Substitutions in a minibinder against a viral clamp loader subunit

The target was a viral clamp loader subunit, with the sequence: MTLFDWLKELTGKKRDWGSFTDKEKESFNPYMVNRFISMHQPFAELANYVQTIPYTEKEKYYRVYCGLLPKQNVWLKYIKSSMKQPNKKLLETIASLYEISTAQAVDWVNILDKKYIKEALLQQGLQKDEIKELFK

The starting minibinder had the sequence: MEDEEEDEEDDDDDEDDKKLKKLEKAFEPIVEKYEKKIDEAGPNDEDEAIELLEKARDEMFDEMDKFGFDDEKAQKLFIKGLVRALKKVLKIIQ

All structures and binding effects here are model predictions, and experiments might show otherwise.

The first step combined p.Asp70Tyr, in a binder loop, with p.Glu72Leu, in the third helix, and the modelled interface improved. Asp70 had only grazed target Lys77, whereas tyrosine packed against Lys77 and Tyr78 and made a backbone hydrogen bond with Ser81. Leu72 reached target Pro42, where glutamate had found no steady partner. Both probably supplied useful nonpolar surface, and the pair was carried forward as the current lead.

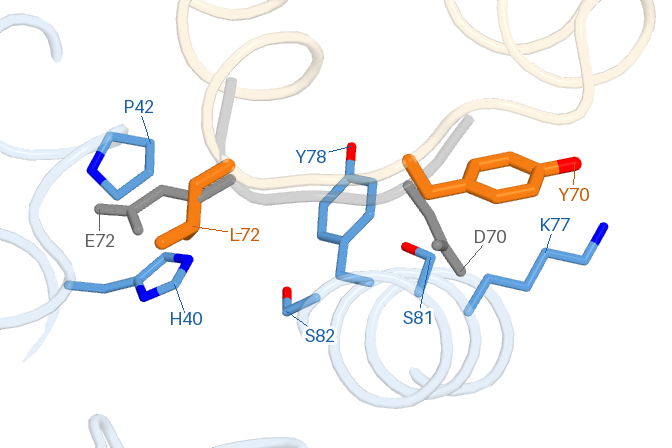
p.Asp70Tyr and p.Glu72Leu near target Pro42, Lys77, Tyr78 and Ser81, with the old binder laid onto the new pose (old side chains gray, new ones orange, target residues blue). The close-ups each come from a single predicted structure, whose polar contacts are dashed; the text goes by what most predictions agree on, which may be fewer bonds.

Adding p.Ile50Gln in the second helix, with p.Gln75Met and p.Lys76Phe in the third, gave a poorer predicted binder. Gln50 still packed on target Arg63 and added Val64, while Phe76 kept the contact with Pro42. Met75 stayed against Pro42 and Tyr78 but lost the hydrogen bond to His40, and binder Arg57 lost its bond to the Gly67 backbone. These polar losses may have contributed, and the set was dropped.

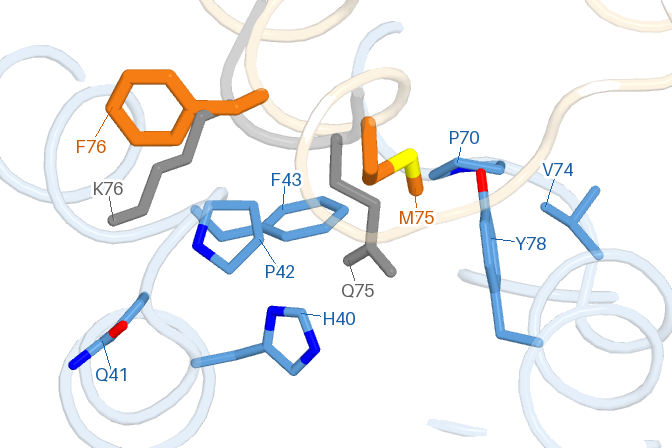
p.Gln75Met and p.Lys76Phe beside target His40, Pro42 and Tyr78.

With p.Asp65Val and p.Leu86Met, the design underperformed the current lead in silico. Valine removed the second helix's salt bridge to target Lys77, and binder Tyr70 also stopped packing on that lysine. In the third helix, Met86 added target Leu46 to the leucine's partners, Tyr49 and Leu68. The extra packing may not have repaid the lost charge pair.

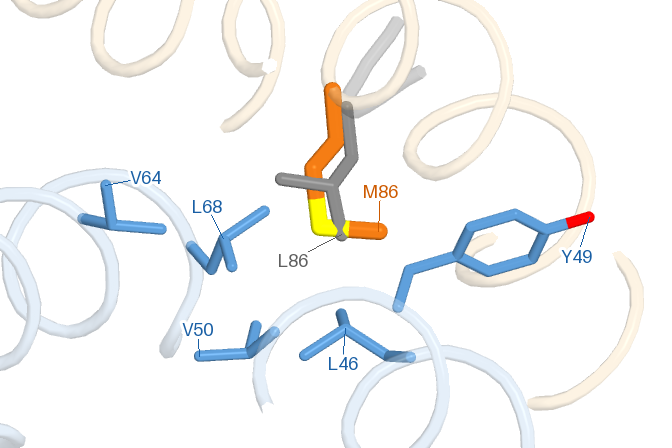
p.Leu86Met among target Leu46, Tyr49 and Leu68.

The modelled interface deteriorated under p.Arg57Ser, p.Phe61Arg and p.Leu72Lys. From the second helix, Arg57 had hydrogen-bonded to the backbone of target Cys66, Gly67 and Leu69, despite the like charge of nearby Lys14; the short serine hardly reached the target. Arg61 packed on Pro70 where phenylalanine had met Val74, and Lys72 lost Pro42. Any of these losses could have mattered.

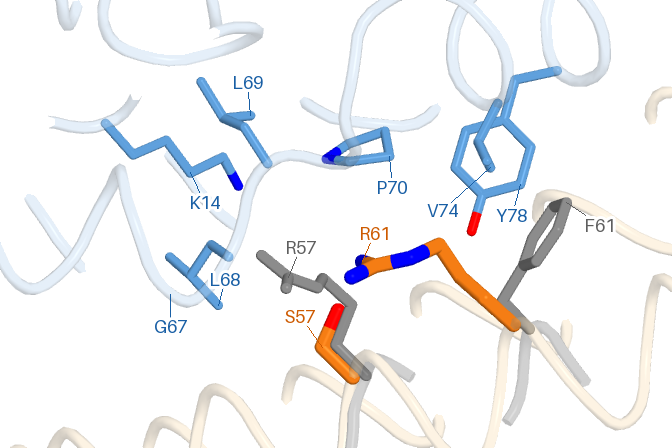
p.Arg57Ser and p.Phe61Arg near target Gly67, Leu69, Pro70 and Val74.

Together, p.Glu46Gln, p.Phe61Val, p.Tyr70His and p.Leu82Glu produced a better predicted binder, which became the current lead. In the second helix, Gln46 gave up a salt bridge to target Lys60, and Val61 kept Val74. His70 retained Lys77 and Tyr78 but not the Ser81 bond, while Glu82, in the third helix, kept Leu68 but lost Leu46. Although binder Phe78 gained target Pro70, these mostly subtractive changes did not explain the improvement.

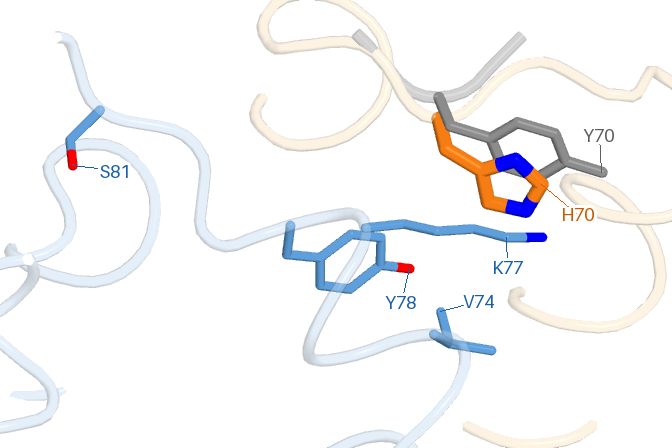
p.Tyr70His beside target Lys77, Tyr78 and Ser81.

The pair p.Glu5Ile and p.Ile50Gln was expected to hurt binding and was not kept. Neither residue at position 5, in a loop, made steady target contact, which pointed to position 50. There glutamine kept the packing on target Arg63 and even added a hydrogen bond. A nonpolar side chain may suit the arginine's aliphatic stem better, since polar groups are costly to withdraw from water.

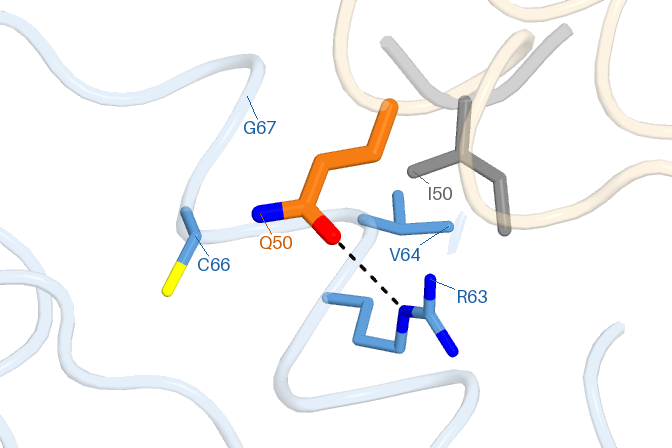
p.Ile50Gln beside target Arg63 and Val64.

A design carrying p.Asp47Thr, p.Glu82Lys, p.Leu86Phe and p.Gln94Glu was a far poorer predicted binder. It could not be placed reliably, so its contacts were unknown. In the current lead, Asp47 of the second helix formed a salt bridge with target Arg63, Glu82 and Leu86 lay against Leu68, and terminal Gln94 hydrogen-bonded to Thr52. Losing the bridge, reversing a charge or crowding the leucine site could each have been responsible.

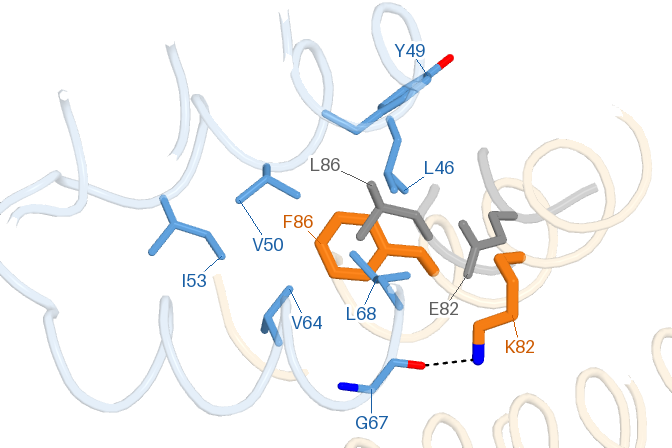
p.Leu86Phe and p.Glu82Lys near target Leu46, Tyr49 and Leu68.

Next came p.Leu53Lys and p.Glu54Lys in the second helix, with p.Phe78Tyr and p.Val83Leu in the third, and the modelled interface deteriorated sharply. Lys53 and Tyr78 gained hydrogen bonds to the backbone of target Gly67 and Leu68, respectively. Lys54 remained marginal, and Leu83 kept the valine's partners, Glu45, Leu46 and Tyr49. However, binder Arg57 lost its Gly67 bond and Leu68 packing, and Leu72 lost Pro42. A charge beside nonpolar Leu68 may have been costly.

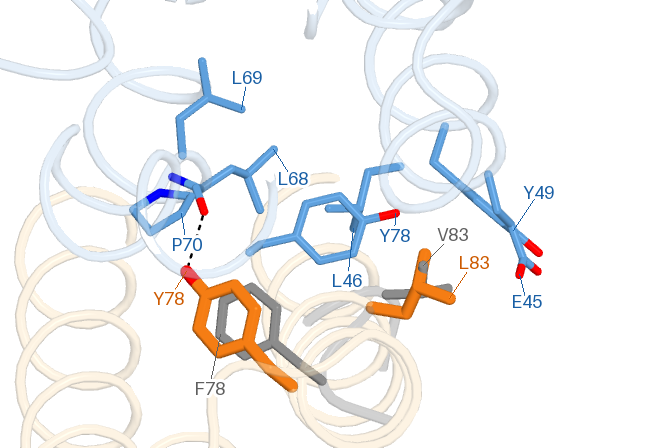
p.Val83Leu and p.Phe78Tyr near target Leu46, Tyr49, Leu68 and Pro70.

The combination of p.Ile50Lys, p.Glu54Asp and p.Leu90Ile also underperformed badly in silico, yielding no trustworthy pose. Lysine put a positive charge where isoleucine had rested on target Arg63, making repulsion plausible. Glu54 had only brushed Gly67, but Leu90, in the third helix, had packed on Tyr49 and Ile53, and a differently branched side chain might have fitted less well.

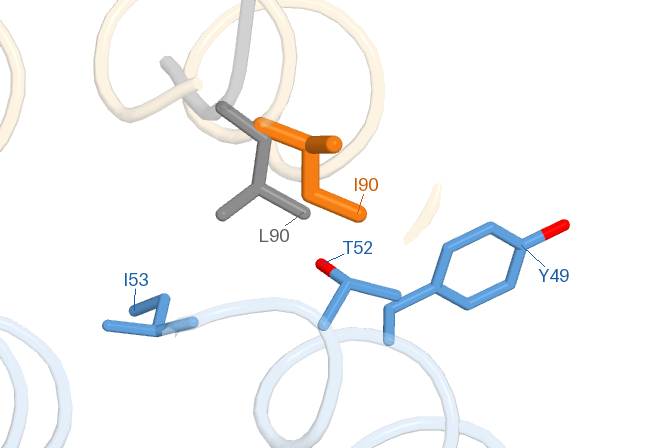
p.Leu90Ile near target Tyr49, Thr52 and Ile53, with the variant laid onto the earlier design's pose.

Predicted binding was essentially unchanged by p.Ile50Tyr, p.Arg57Lys, p.Phe78Leu and p.Gln94Leu, so the current lead stood. Tyr50 packed on target Arg63 and Val64, and Leu94 exchanged hydrogen bonds to Thr52 for packing on Ile53. Lys57 lay against Leu68 and Leu69 without the arginine's backbone bonds, and Leu78 largely withdrew from Pro70 and Tyr78. Gains may have offset losses, but the arginine's bonds were apparently not indispensable.

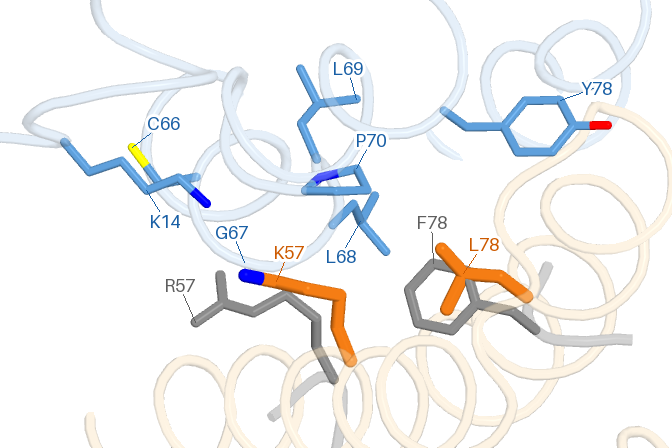
p.Arg57Lys and p.Phe78Leu near target Gly67, Leu68, Leu69 and Pro70.

The set p.Ile50Asp, p.Glu54His and p.Val83Met was expected to hurt binding severely. Yet Asp50 formed a salt bridge with target Arg63, His54 packed on Cys66 and Gly67, and Met83 retained Glu45, Leu46 and Tyr49. These contacts did not account for the decline. Possible causes included a partly buried aspartate next to binder Asp47, or the greater flexibility of methionine.

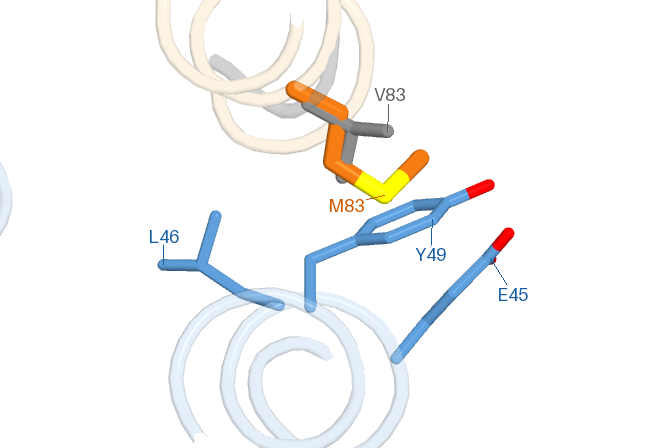
p.Val83Met against target Glu45, Leu46 and Tyr49.

With p.Asp47Glu and p.Gln75Met, the design performed about as well in silico as the current lead, which was retained. The longer acid preserved the salt bridge to target Arg63. Met75 surrendered hydrogen bonds to His40 and the Tyr78 backbone but added packing on Phe43, suggesting that this site accepted either polar or nonpolar contact.

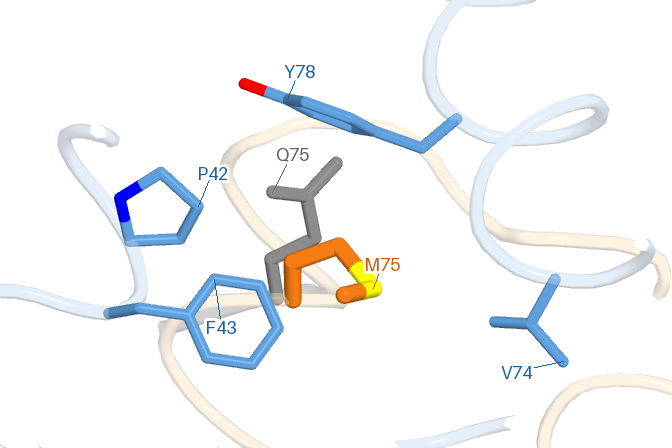
p.Gln75Met near target Pro42, Phe43 and Tyr78, with the old binder laid onto the new pose.

Introducing p.Leu53Phe and p.Glu82Thr made a much poorer predicted binder. The phenyl ring added target Val64 to the contacts with Gly67 and Leu68, while the shorter Thr82 scarcely reached Leu68. Binder Arg57 lost its bonds to the Cys66 and Leu69 backbone, and His70 lost Lys77. The ring may have disturbed the close fit of the second helix, though the threonine could also have contributed.

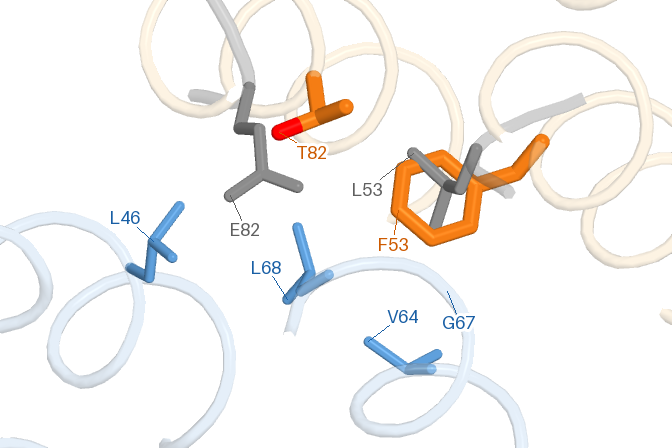
p.Leu53Phe and p.Glu82Thr near target Val64, Gly67 and Leu68.

After p.Lys76Phe, p.Ile79Ala and p.Val83Ile, all in the third helix, the modelled interface improved, and this design became the current lead. Phe76 packed on target Gln41 and Pro42, where the lysine no longer had steady contact. Ala79 kept Phe43 but released Pro42 and Leu46, Ile83 kept the valine's partners, and binder Phe78 gained Phe43. Since Phe76 had earlier appeared in a poorer predicted binder, any benefit may have depended on its company, perhaps on the room left by alanine.

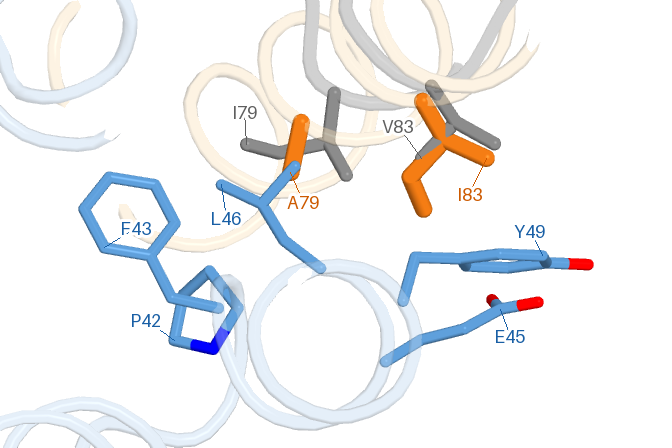
p.Val83Ile and p.Ile79Ala near target Pro42, Phe43, Leu46 and Tyr49.

The substitutions p.Leu53Trp, p.Glu54Ala, p.Leu86Phe and p.Lys87Arg underperformed by a wide margin in silico. Trp53 spread from target Leu68 onto Leu46, Val64 and Gly67, while Phe86 left Leu68 and added Leu46, Val50 and Val64. Ala54 stayed peripheral, and Arg87 packed on Tyr49 without the lysine's hydrogen bond. Two large rings converging on the same target residues probably overfilled the site.

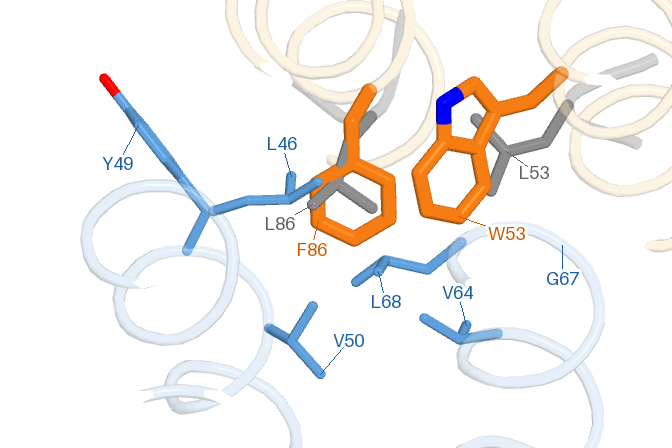
p.Leu86Phe and p.Leu53Trp among target Leu46, Tyr49, Val64 and Leu68.

Under p.Ile50Asp, p.Glu54Tyr, p.Phe76Lys and p.Ile93Thr, the modelled interface deteriorated greatly, and no dependable pose emerged. The changes removed nonpolar side chains that had packed on target Arg63 and on Gln41 and Pro42, and put a bulky ring near Gly67. Ile93, in the third helix, had bonded to Lys60 through its backbone, which threonine could in principle also do. No single cause could be assigned.

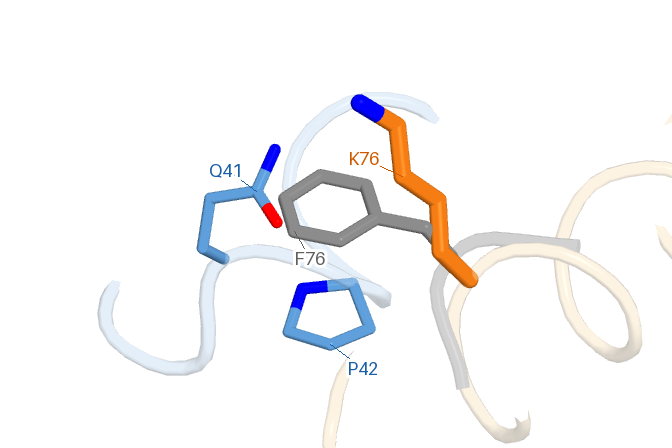
p.Phe76Lys beside target Gln41 and Pro42.

The best design overall came from the fourteenth step and was a far better predicted binder than the start, with a confidently modelled interface. It carried p.Glu46Gln, p.Phe61Val, p.Asp70His, p.Glu72Leu, p.Lys76Phe, p.Ile79Ala, p.Leu82Glu and p.Val83Ile, giving the sequence: MEDEEEDEEDDDDDEDDKKLKKLEKAFEPIVEKYEKKIDEAGPNDQDEAIELLEKARDEMVDEMDKFGFHDLKAQFLFAKGEIRALKKVLKIIQ

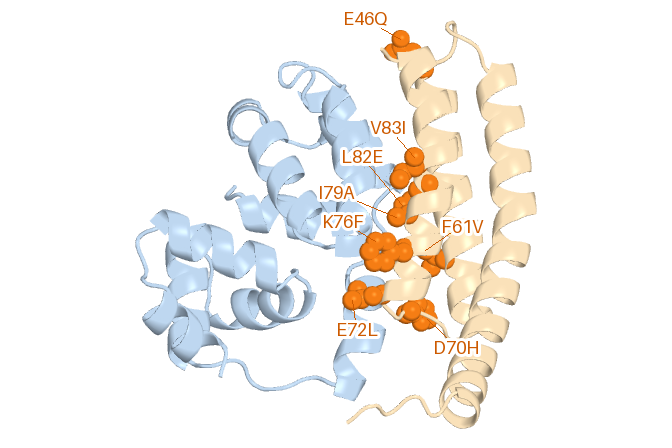
The whole final complex, with the target pale blue, the binder pale orange and side chains that differ from the start as orange spheres.

The predictions favored moderately sized aliphatic side chains against the target's Leu46, Tyr49, Ile53 and Leu68: leucine at binder positions 53, 86 and 90, and valine or isoleucine at 83. Around target Pro42 and Phe43, they favored Leu72, Phe76 and Phe78 alongside a small Ala79, with histidine or tyrosine at 70 against Lys77. Binder position 50 appeared to need isoleucine or a ring over Arg63. The polar contacts retained were acids at 47 and 65 facing target Arg63 and Lys77, Lys87 on Tyr49, and Arg57 along the backbone from Cys66 to Leu69, although Lys57 was tolerated in one combination.

The predictions disfavored glutamine or charged residues at binder position 50, lysine or aromatic rings at 53, methionine or phenylalanine at 86, and leucine or methionine at 83. Every design that replaced Glu54, or changed Glu82 once it was installed, was also a far poorer predicted binder. Because substitutions were made in groups, these preferences remain inferences, and added contacts alone were an unreliable guide to predicted binding.